User: What surface does the binder cover on this target, a universal stress protein from an Actinomycetes bacterium?

Target sequence: MNPIMLATDGSPTAEEATKIAIELAAALDAPLLVVSCWEVPHQAVAFGYAPMVPDLDRIGKEEAEEVAERAAERARGAGAAAMALVRRGDPGRELCAIAEERDVRLIVVGSHGWGALRRLAFGSVSTAVLHHARQPVLVVPETTVAAETNGCLREAARSAR

Starting minibinder: HDDDDDDDGEIVYIDIFEDEDGNVEINLTKTVDDDDDDDDEEFKKVLEKLKELIKVLLENGHKRLQVELKYYKNKDNLEDIEEIIEALIKILQ

Computed backbone of the complex, before any changes:
């Protein structure tokens, strides 16, 4: 059975995506692959913080593992088969690579992550996945986004036809 | 992967969003116009499931839910997308 992939960074904006992914996996009787990514800040390497890189890498990995395992445990508690997977690197690239490697049937992401600008329709990770993934992508916003809806957000797409 | 099996060349975006008046709208954006679409029967099934999803969203107070569903329109993806939409209907009821 091809898995459903949930990408999460543990942020509050990822909560609705997590709920939907868990329930989808259970409803489809599909495995849930929970993926969290970590990376060492590019600036730390560039500015000669090389002695700190092993500690930052370890801390980042441990945090990603905890985030992914927490969601996987929630999925198991809801009756879904789930496993956690972590990957070092840029989330947009690594999520698409994992989805291809694991023959994922659906990628589920939140619209935004930590520190994302809410006035944008999508954050950097969801934008990259929508642009590059070959699998179906479901982007789930947090429930409070609709209060800031602007009536003309979709007009540009229609007029290009 | 830039030209491997993209022979249908069609990406479909399904945007379900709540407008400023509280109405739920669906916008379908294709990379190719519908007038050359020859698999209308399978896509019509997807559209009927989308209508059902909207009804469930409205009945259960999900007026603020925005769902973006991207997929490549081809035979395998249409069946899989239909199943995914059915599951969404079931879990959102």
């Amino acid at each position: 059975m091809n898995p459903i992939m949930l990408a999460t960074d543990g942020s509050p904006t990822a909560e609705e995506a997590t709920k939907i992914a868990i329930e989808l996996a259970a409803a489809l009787d599909a495995p849930l692959l929970v993926v969290s990514c970590w990376e060492v800040p590019h600036q730390a390497v560039a500015f000669g913080y090389a002695p700190m890189v092993p500690d930052l890498d370890r801390i980042g990995k441990e945090e990603a593992e905890e985030v992914a395992e927490r969601a996987a445990e929630r999925a198991r508690g809801a009756g879904a088969a789930a496993m956690a997977l972590v990957r070092r690197g840029d989330p947009g690239r690594e999520l698409c690579a994992i989805a291809e490697e694991r023959d994922v049937r659906l990628i589920v992401v939140g619209s935004h992550g930590w520190g994302a600008l809410r006035r944008l329709a999508f954050g950097s990770v969801s934008t990259a996945v929508l642009h590059h993934a070959r699998q179906p992508v479901l982007v789930v916003p947090e429930t409070t986004v609709a209060a800031e809806t602007n009536g003309c957000l979709r007009e540009a797409a229609r007029s290009a036809r | 992967h830039d030209d491997d099996d993209d022979d249908d060349g069609e990406i479909v975006y399904i945007d379900i969003f709540e407008d400023e008046d509280g109405n739920v709208e669906i916008n379908l954006t294709k990379t190719v116009d519908d007038d050359d679409d020859d698999d209308d029967e399978e896509f019509k099934k997807v559209l009927e499931k989308l209508k059902e999803l909207i009804k469930v969203l409205l009945e259960n107070g999900h007026k603020r839910l925005q769902v973006e569903l991207k997929y490549y329109k081809n035979k395998d993806n249409l069946e899989d997308i239909e199943e995914i939409i059915e599951a969404l209907i079931k879990i959102l009821q």

Model: The surface in question is a largely hydrophobic stretch of strands, bordered by helices and loops. All structures and outcomes here come from structure prediction, without experimental confirmation. The starting design, our first baseline, has no reliable placement on the target.

User: What does F17Q do in the binder's first strand?

Model: Predicted affinity is essentially unchanged. The polar glutamine that replaces the aromatic ring finds no lasting target partner, and the baseline stays.

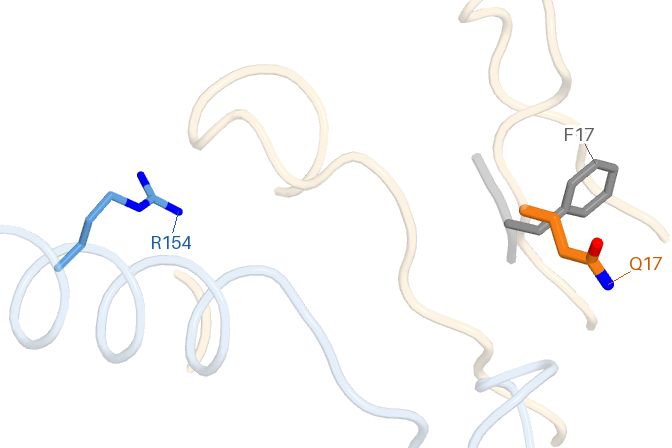
F17Q near target R154, with the old side chain gray, the new one orange and target residues blue. Only one of the repeated predictions is pictured each time, with dashes for its possible hydrogen bonds; the discussion ignores those that don't recur across predictions.

User: And L88Y, in the second helix?

Model: It is predicted to impair binding. Tyrosine is bulkier and more polar than leucine, but neither design docks convincingly, so contacts cannot explain the loss. L88 stays.

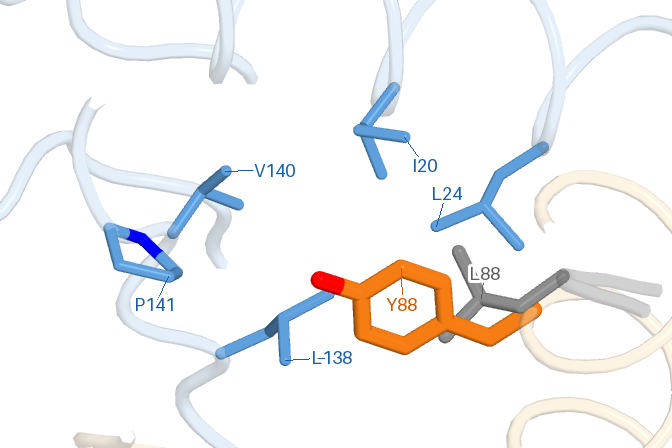
L88Y with target I20, L24, L138, V140 and P141.

User: What about the loop changes L65Q and Q66T?

Model: The calculation favors this variant, which becomes the baseline. The binder now has a defined position, with Q65 brushing target P141, E142 and T144, and T66 grazing P141. Glutamine may suit this partly polar edge better than leucine, though the contacts are light and neither change is tested alone.

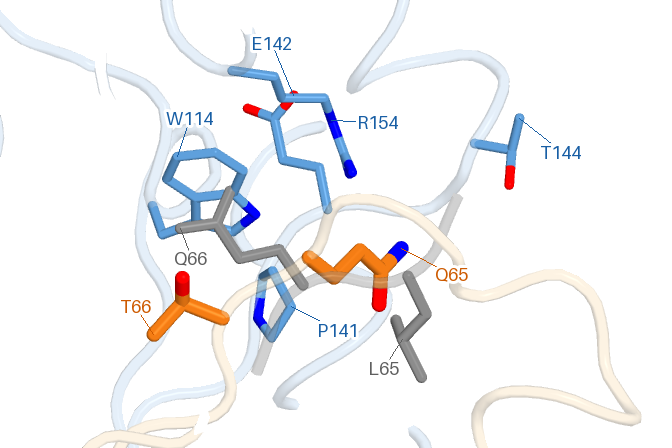
L65Q and Q66T near target P141, E142 and T144, with the old binder laid onto the new pose.

User: How do F17Y and I91L fare?

Model: They bring a large predicted loss, so the baseline stands. Binder F17 has no regular target contact, while I91, in the second helix, rests against target E23 and L24. The variant has no dependable placement. Leucine's different branching might fit poorly, but the new hydroxyl at 17 could also be responsible.

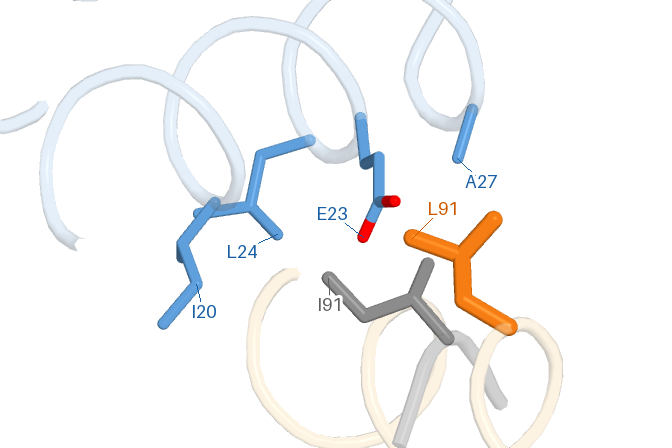
I91L with target I20, E23, L24 and A27.

User: What happens with I84W in the second helix?

Model: Predicted affinity decreases. Binder I84 lies against target L106, and with tryptophan the docking becomes uncertain. The large ring probably crowds a space suited to an aliphatic side chain, so I84 stays.

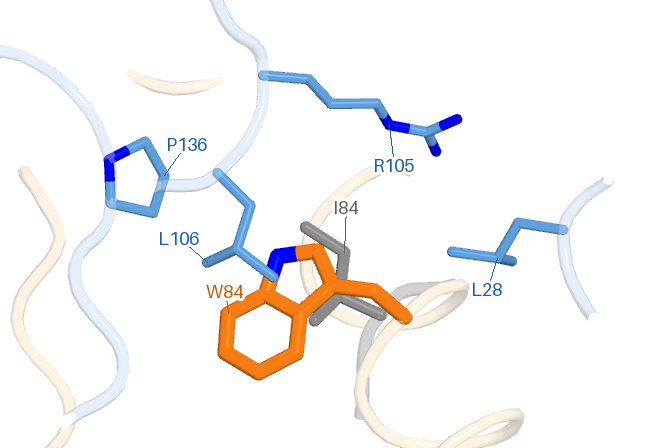
I84W with target L28, R105, L106 and P136.

User: And E68F, in the third strand?

Model: This is predicted to improve binding and is carried forward. Binder E68 touches target V139 and forms a backbone hydrogen bond with it. F68 keeps that bond and, as the binder shifts, packs against target F122 and L130. A hydrophobic ring plausibly suits those neighbors better than a charged carboxylate.

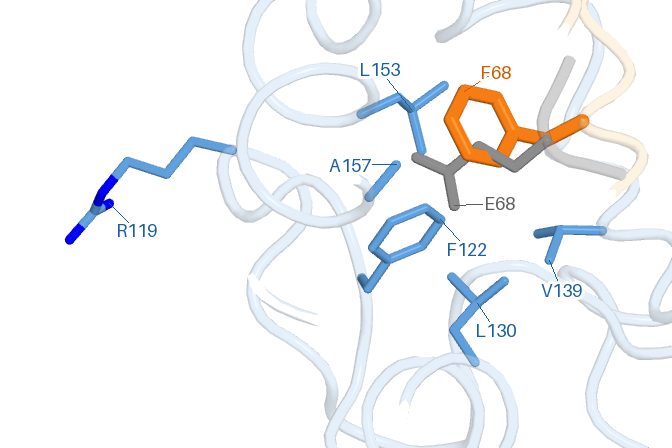
E68F with target F122, L130 and V139.

User: What comes of Y13D, I81V, A87G and I91V together?

Model: The variant is inferior by the score and is dropped. Binder position 13 has no persistent contact either way, but the second helix loses packing. V81 gives up target P136, G87 only skims L24 and L28 where alanine sat against L28, and V91 keeps E23 but loses L24. Thinner packing may be the cost, and glycine also tends to destabilize helices.

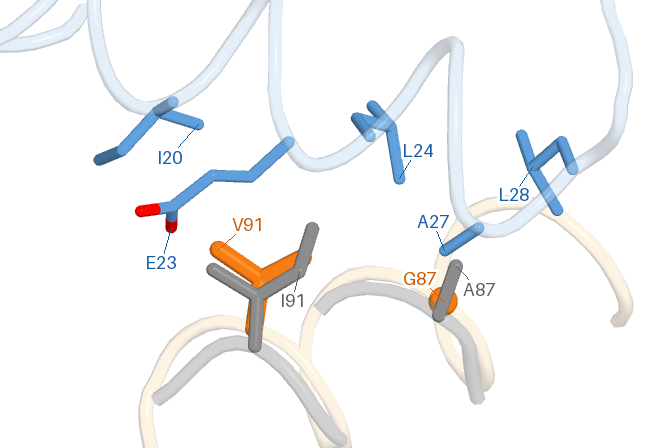
A87G and I91V with target E23, L24 and L28.

User: What about V67L in the third strand?

Model: The calculation is about neutral, so V67 stays. Leucine contacts target V140 where valine contacts L138. In the shifted complex, binder F68 reaches target P141 and binder Y72 hydrogen-bonds to the A133 backbone, while binder L88 leaves target L138. These exchanges may roughly cancel.

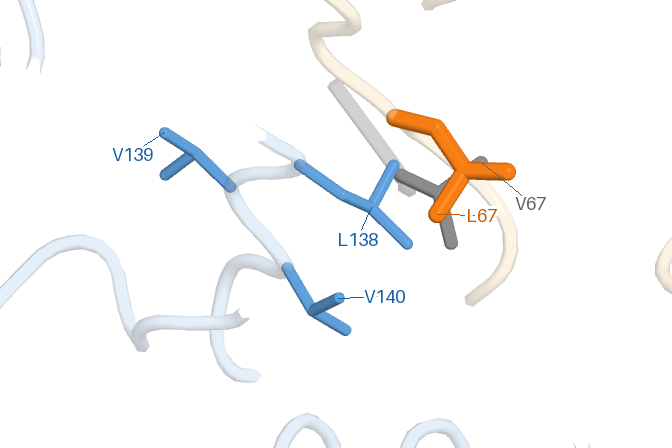
V67L with target L138, V139 and V140.

User: How about I11S, F17L, L69M and D76Y?

Model: Together they are disfavored by the calculation, and none is kept. The binder shifts, and Y76, in the second helix, extends aspartate's contact with target P136 to R134 and Q135, hydrogen-bonding to the R134 backbone. M69 retains target L138. However, L17 loses the contact that F17 makes with target R154 in this baseline. Position 11 has no target partner, though serine there might weaken the binder's fold.

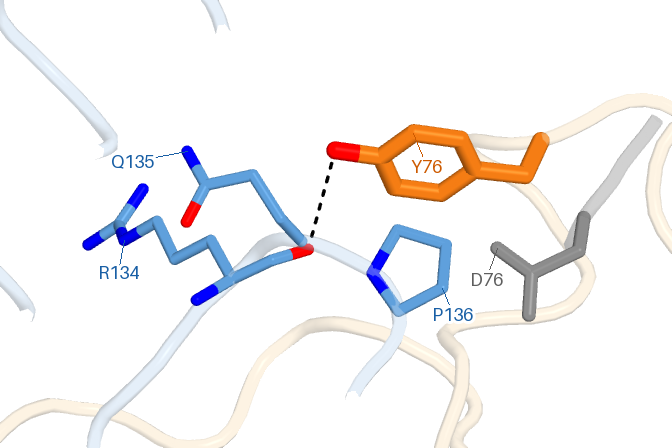
D76Y with target R134, Q135 and P136.

User: And E20L, Y71F and D80I?

Model: Predicted affinity increases, making this the baseline. Binder loop position 20 remains off the interface, and F71 lies on target P136 as tyrosine did. I80 replaces a salt bridge to target R105 with packing, presumably against arginine's hydrocarbon portion. As the binder moves, its N77 gains target P136, while its E83 and L88 lose target L28 and L138, respectively. No single change can take the credit.

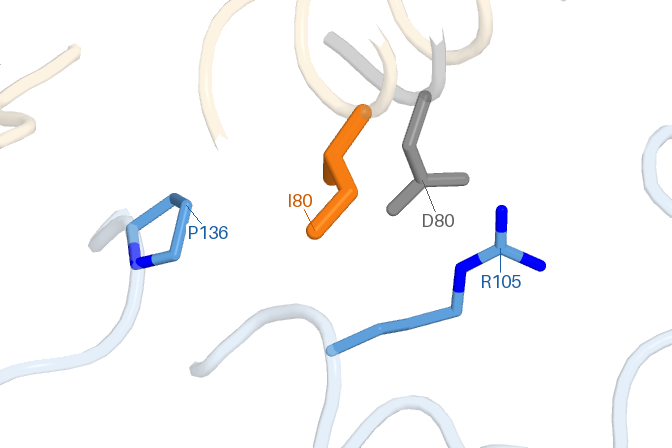
D80I with target R105 and P136.

User: What do F68Y, L69Y, N77S and I91T do?

Model: They are predicted to impair binding severely and are discarded. In the baseline, binder F68 packs against target F122, L130 and V139, L69 against L138, N77 against P136, and I91 against E23, L24 and A27. The variant has no convincing position. Each change places a hydroxyl by a largely nonpolar surface, where burying it could be costly.

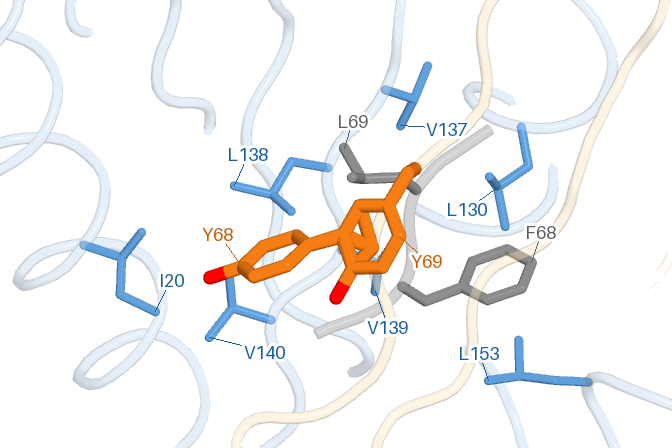
F68Y and L69Y near target L130, L138 and V139, with the variant laid onto the earlier design's pose.

User: What about I91V alone?

Model: Predicted affinity holds about level, and the baseline stays. The binder shifts, and valine keeps target E23 while losing L24 and A27. Isoleucine's extra carbon seems dispensable, suggesting that the earlier loss involving I91V depends on its companion changes.

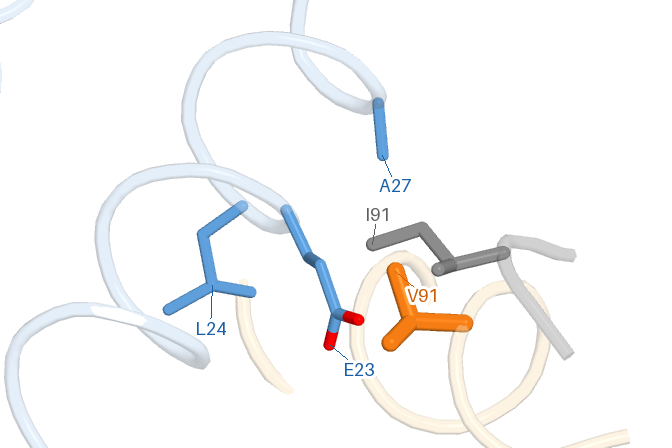
I91V with target E23, L24 and A27.

User: And L69E with N77Y?

Model: The variant is far inferior by the score, so both are dropped. The baseline's contacts from L69 to target L138 and from N77 to target P136 give way to uncertain docking. A charge against leucine is a plausible cause, but so is tyrosine's bulk at 77.

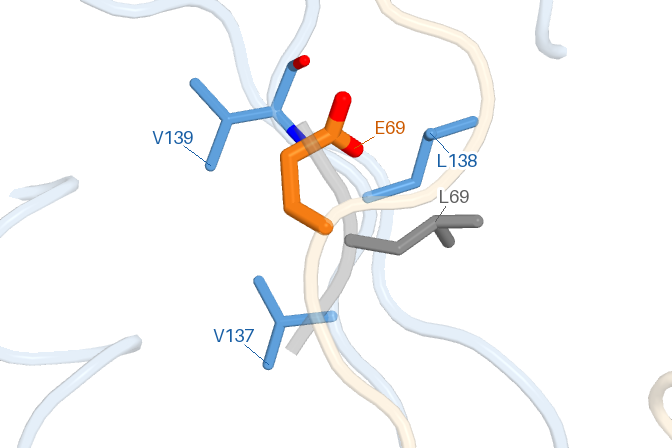
L69E near target V137, L138 and V139, with the variant laid onto the earlier design's pose.

User: How do D40N, R64G, K70R and I91V fare?

Model: They give a predicted gain, and all enter the baseline. Binder K70, in the third strand, packs on target L130, pairs with the V137 backbone and hydrogen-bonds to the backbones of L130 and A133. R70 keeps all this and adds the Q135 backbone, plausibly because its guanidinium offers more donors. V91 touches target E23 and L24 but not A27, and the shift lets binder E25 form a salt bridge with target R118. Loop positions 40 and 64 have no target partners. Arginine is an appealing explanation, but it is not tested alone.

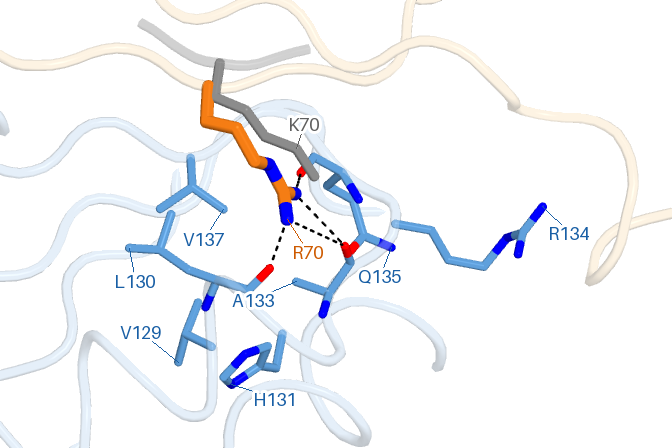
K70R with target L130, A133, Q135 and V137.

User: What about F68L, L69H, R70L and V91K?

Model: Predicted affinity decreases sharply, with no reliable docking, and the baseline stands. Binder position 68 loses the ring that meets target L120, F122, L130 and V139, and leucine at 70 cannot make arginine's side-chain hydrogen bonds. H69 and K91 bring polarity or charge to where the baseline meets target L138 and L24. Any of these could contribute.

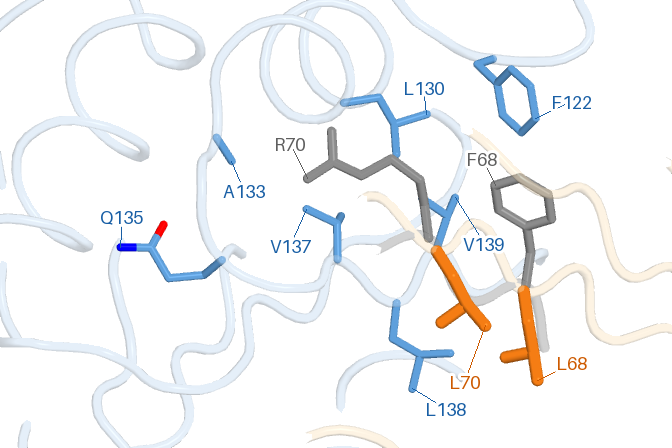
F68L and R70L with target F122, L130, A133 and Q135.

User: And H1S, at the binder's N-terminus?

Model: It is superior by the score and is kept. Neither residue holds a target contact. Elsewhere, binder Q65 gains target V140, while binder E25 and T66 lose target R118 and W114, respectively. These contacts do not explain the gain.

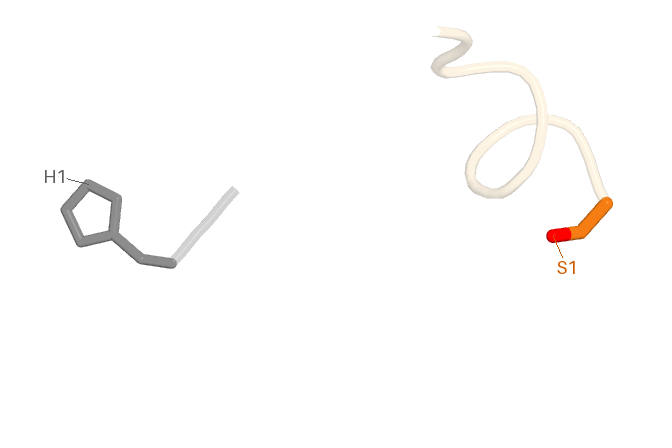
H1S, with the old binder laid onto the new pose and no target residue close enough to draw.

User: What happens with F43L and L78A, one in each helix?

Model: The calculation strongly disfavors them, so neither is kept. Neither position engages the target before or after. Binder N77 loses target P136, while binder Y13 reaches target R161, and binder F17 and E25 reach R154. The contacts hardly account for such a loss, but smaller side chains may leave the binder's own core underpacked.

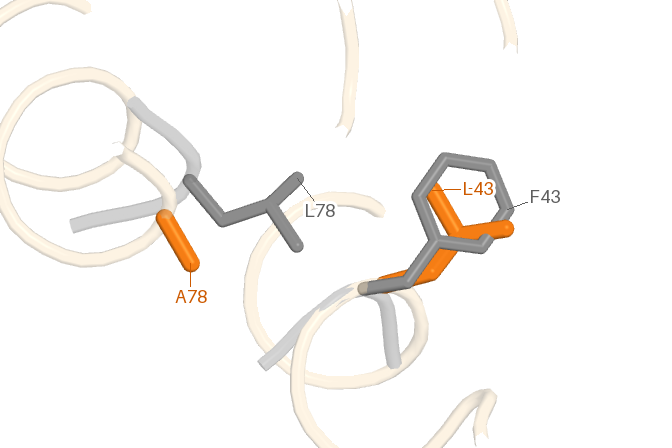
F43L and L78A, with no target residue close enough to draw.

User: How about L69K, R70Q, Y72L and A87Y?

Model: This is a large predicted loss, and the baseline stays. The variant has no dependable placement. K69 brings charge to the contact with target L138, and Q70 shortens the side chain reaching the target's loop backbone. L72 removes the ring lying on target R134, while Y87 adds bulk where alanine meets target L28. Their effects cannot be separated.

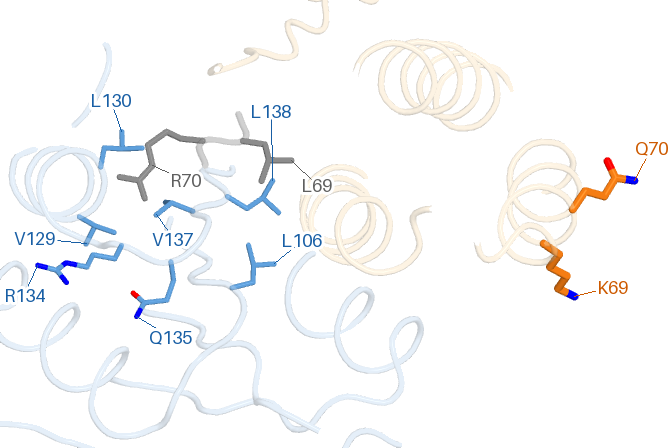
L69K and R70Q near target L130, Q135 and L138, with the variant laid onto the earlier design's pose.

User: Which design is best overall?

Model: The baseline that gained H1S is far superior to the start by the score, and its interface is confidently predicted.

Final sequence: SDDDDDDDGEIVYIDIFEDLDGNVEINLTKTVDDDDDDDNEEFKKVLEKLKELIKVLLENGHKGQTVFLRFYKNKDNLEIIEEIIEALIKVLQ

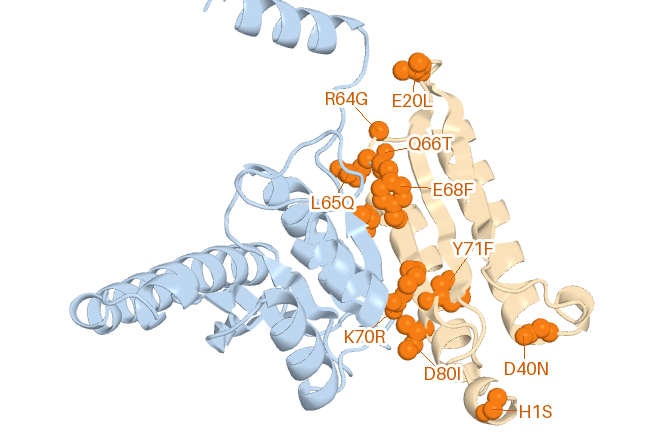
The final complex, with the target pale blue, the binder pale orange and side chains that differ from the start as orange spheres.

User: What does this target want from a binder?

Model: The predictions favor a strand that pairs with the backbone of target V137 and V139, here through binder positions 70 and 68. Phenylalanine at 68, beside target F122, V139 and P141, has the clearest support. The preferred design also has aliphatic residues at 67 and 69 against target L138, a long hydrogen-bond donor at 70 for the backbones of L130, A133 and Q135, and aromatic rings at 71 and 72 against P136 and R134.

Alongside, the predictions favor a helix with modestly sized hydrophobic side chains: binder I81 on target P136, I84 on L106, A87 on L28, L88 on L24, and valine or isoleucine at 91 by E23 and L24. Polar residues line the rim, with binder Q65 hydrogen-bonding to the target P141 backbone, and binder K63 and E83 forming salt bridges with target E23 and R105.

The calculations disfavor large rings at binder positions 84 and 88. With less certainty, since those changes come in groups, they also argue against polar or charged residues at 69 and 91, and against shrinking hydrophobic side chains that may support the binder's fold.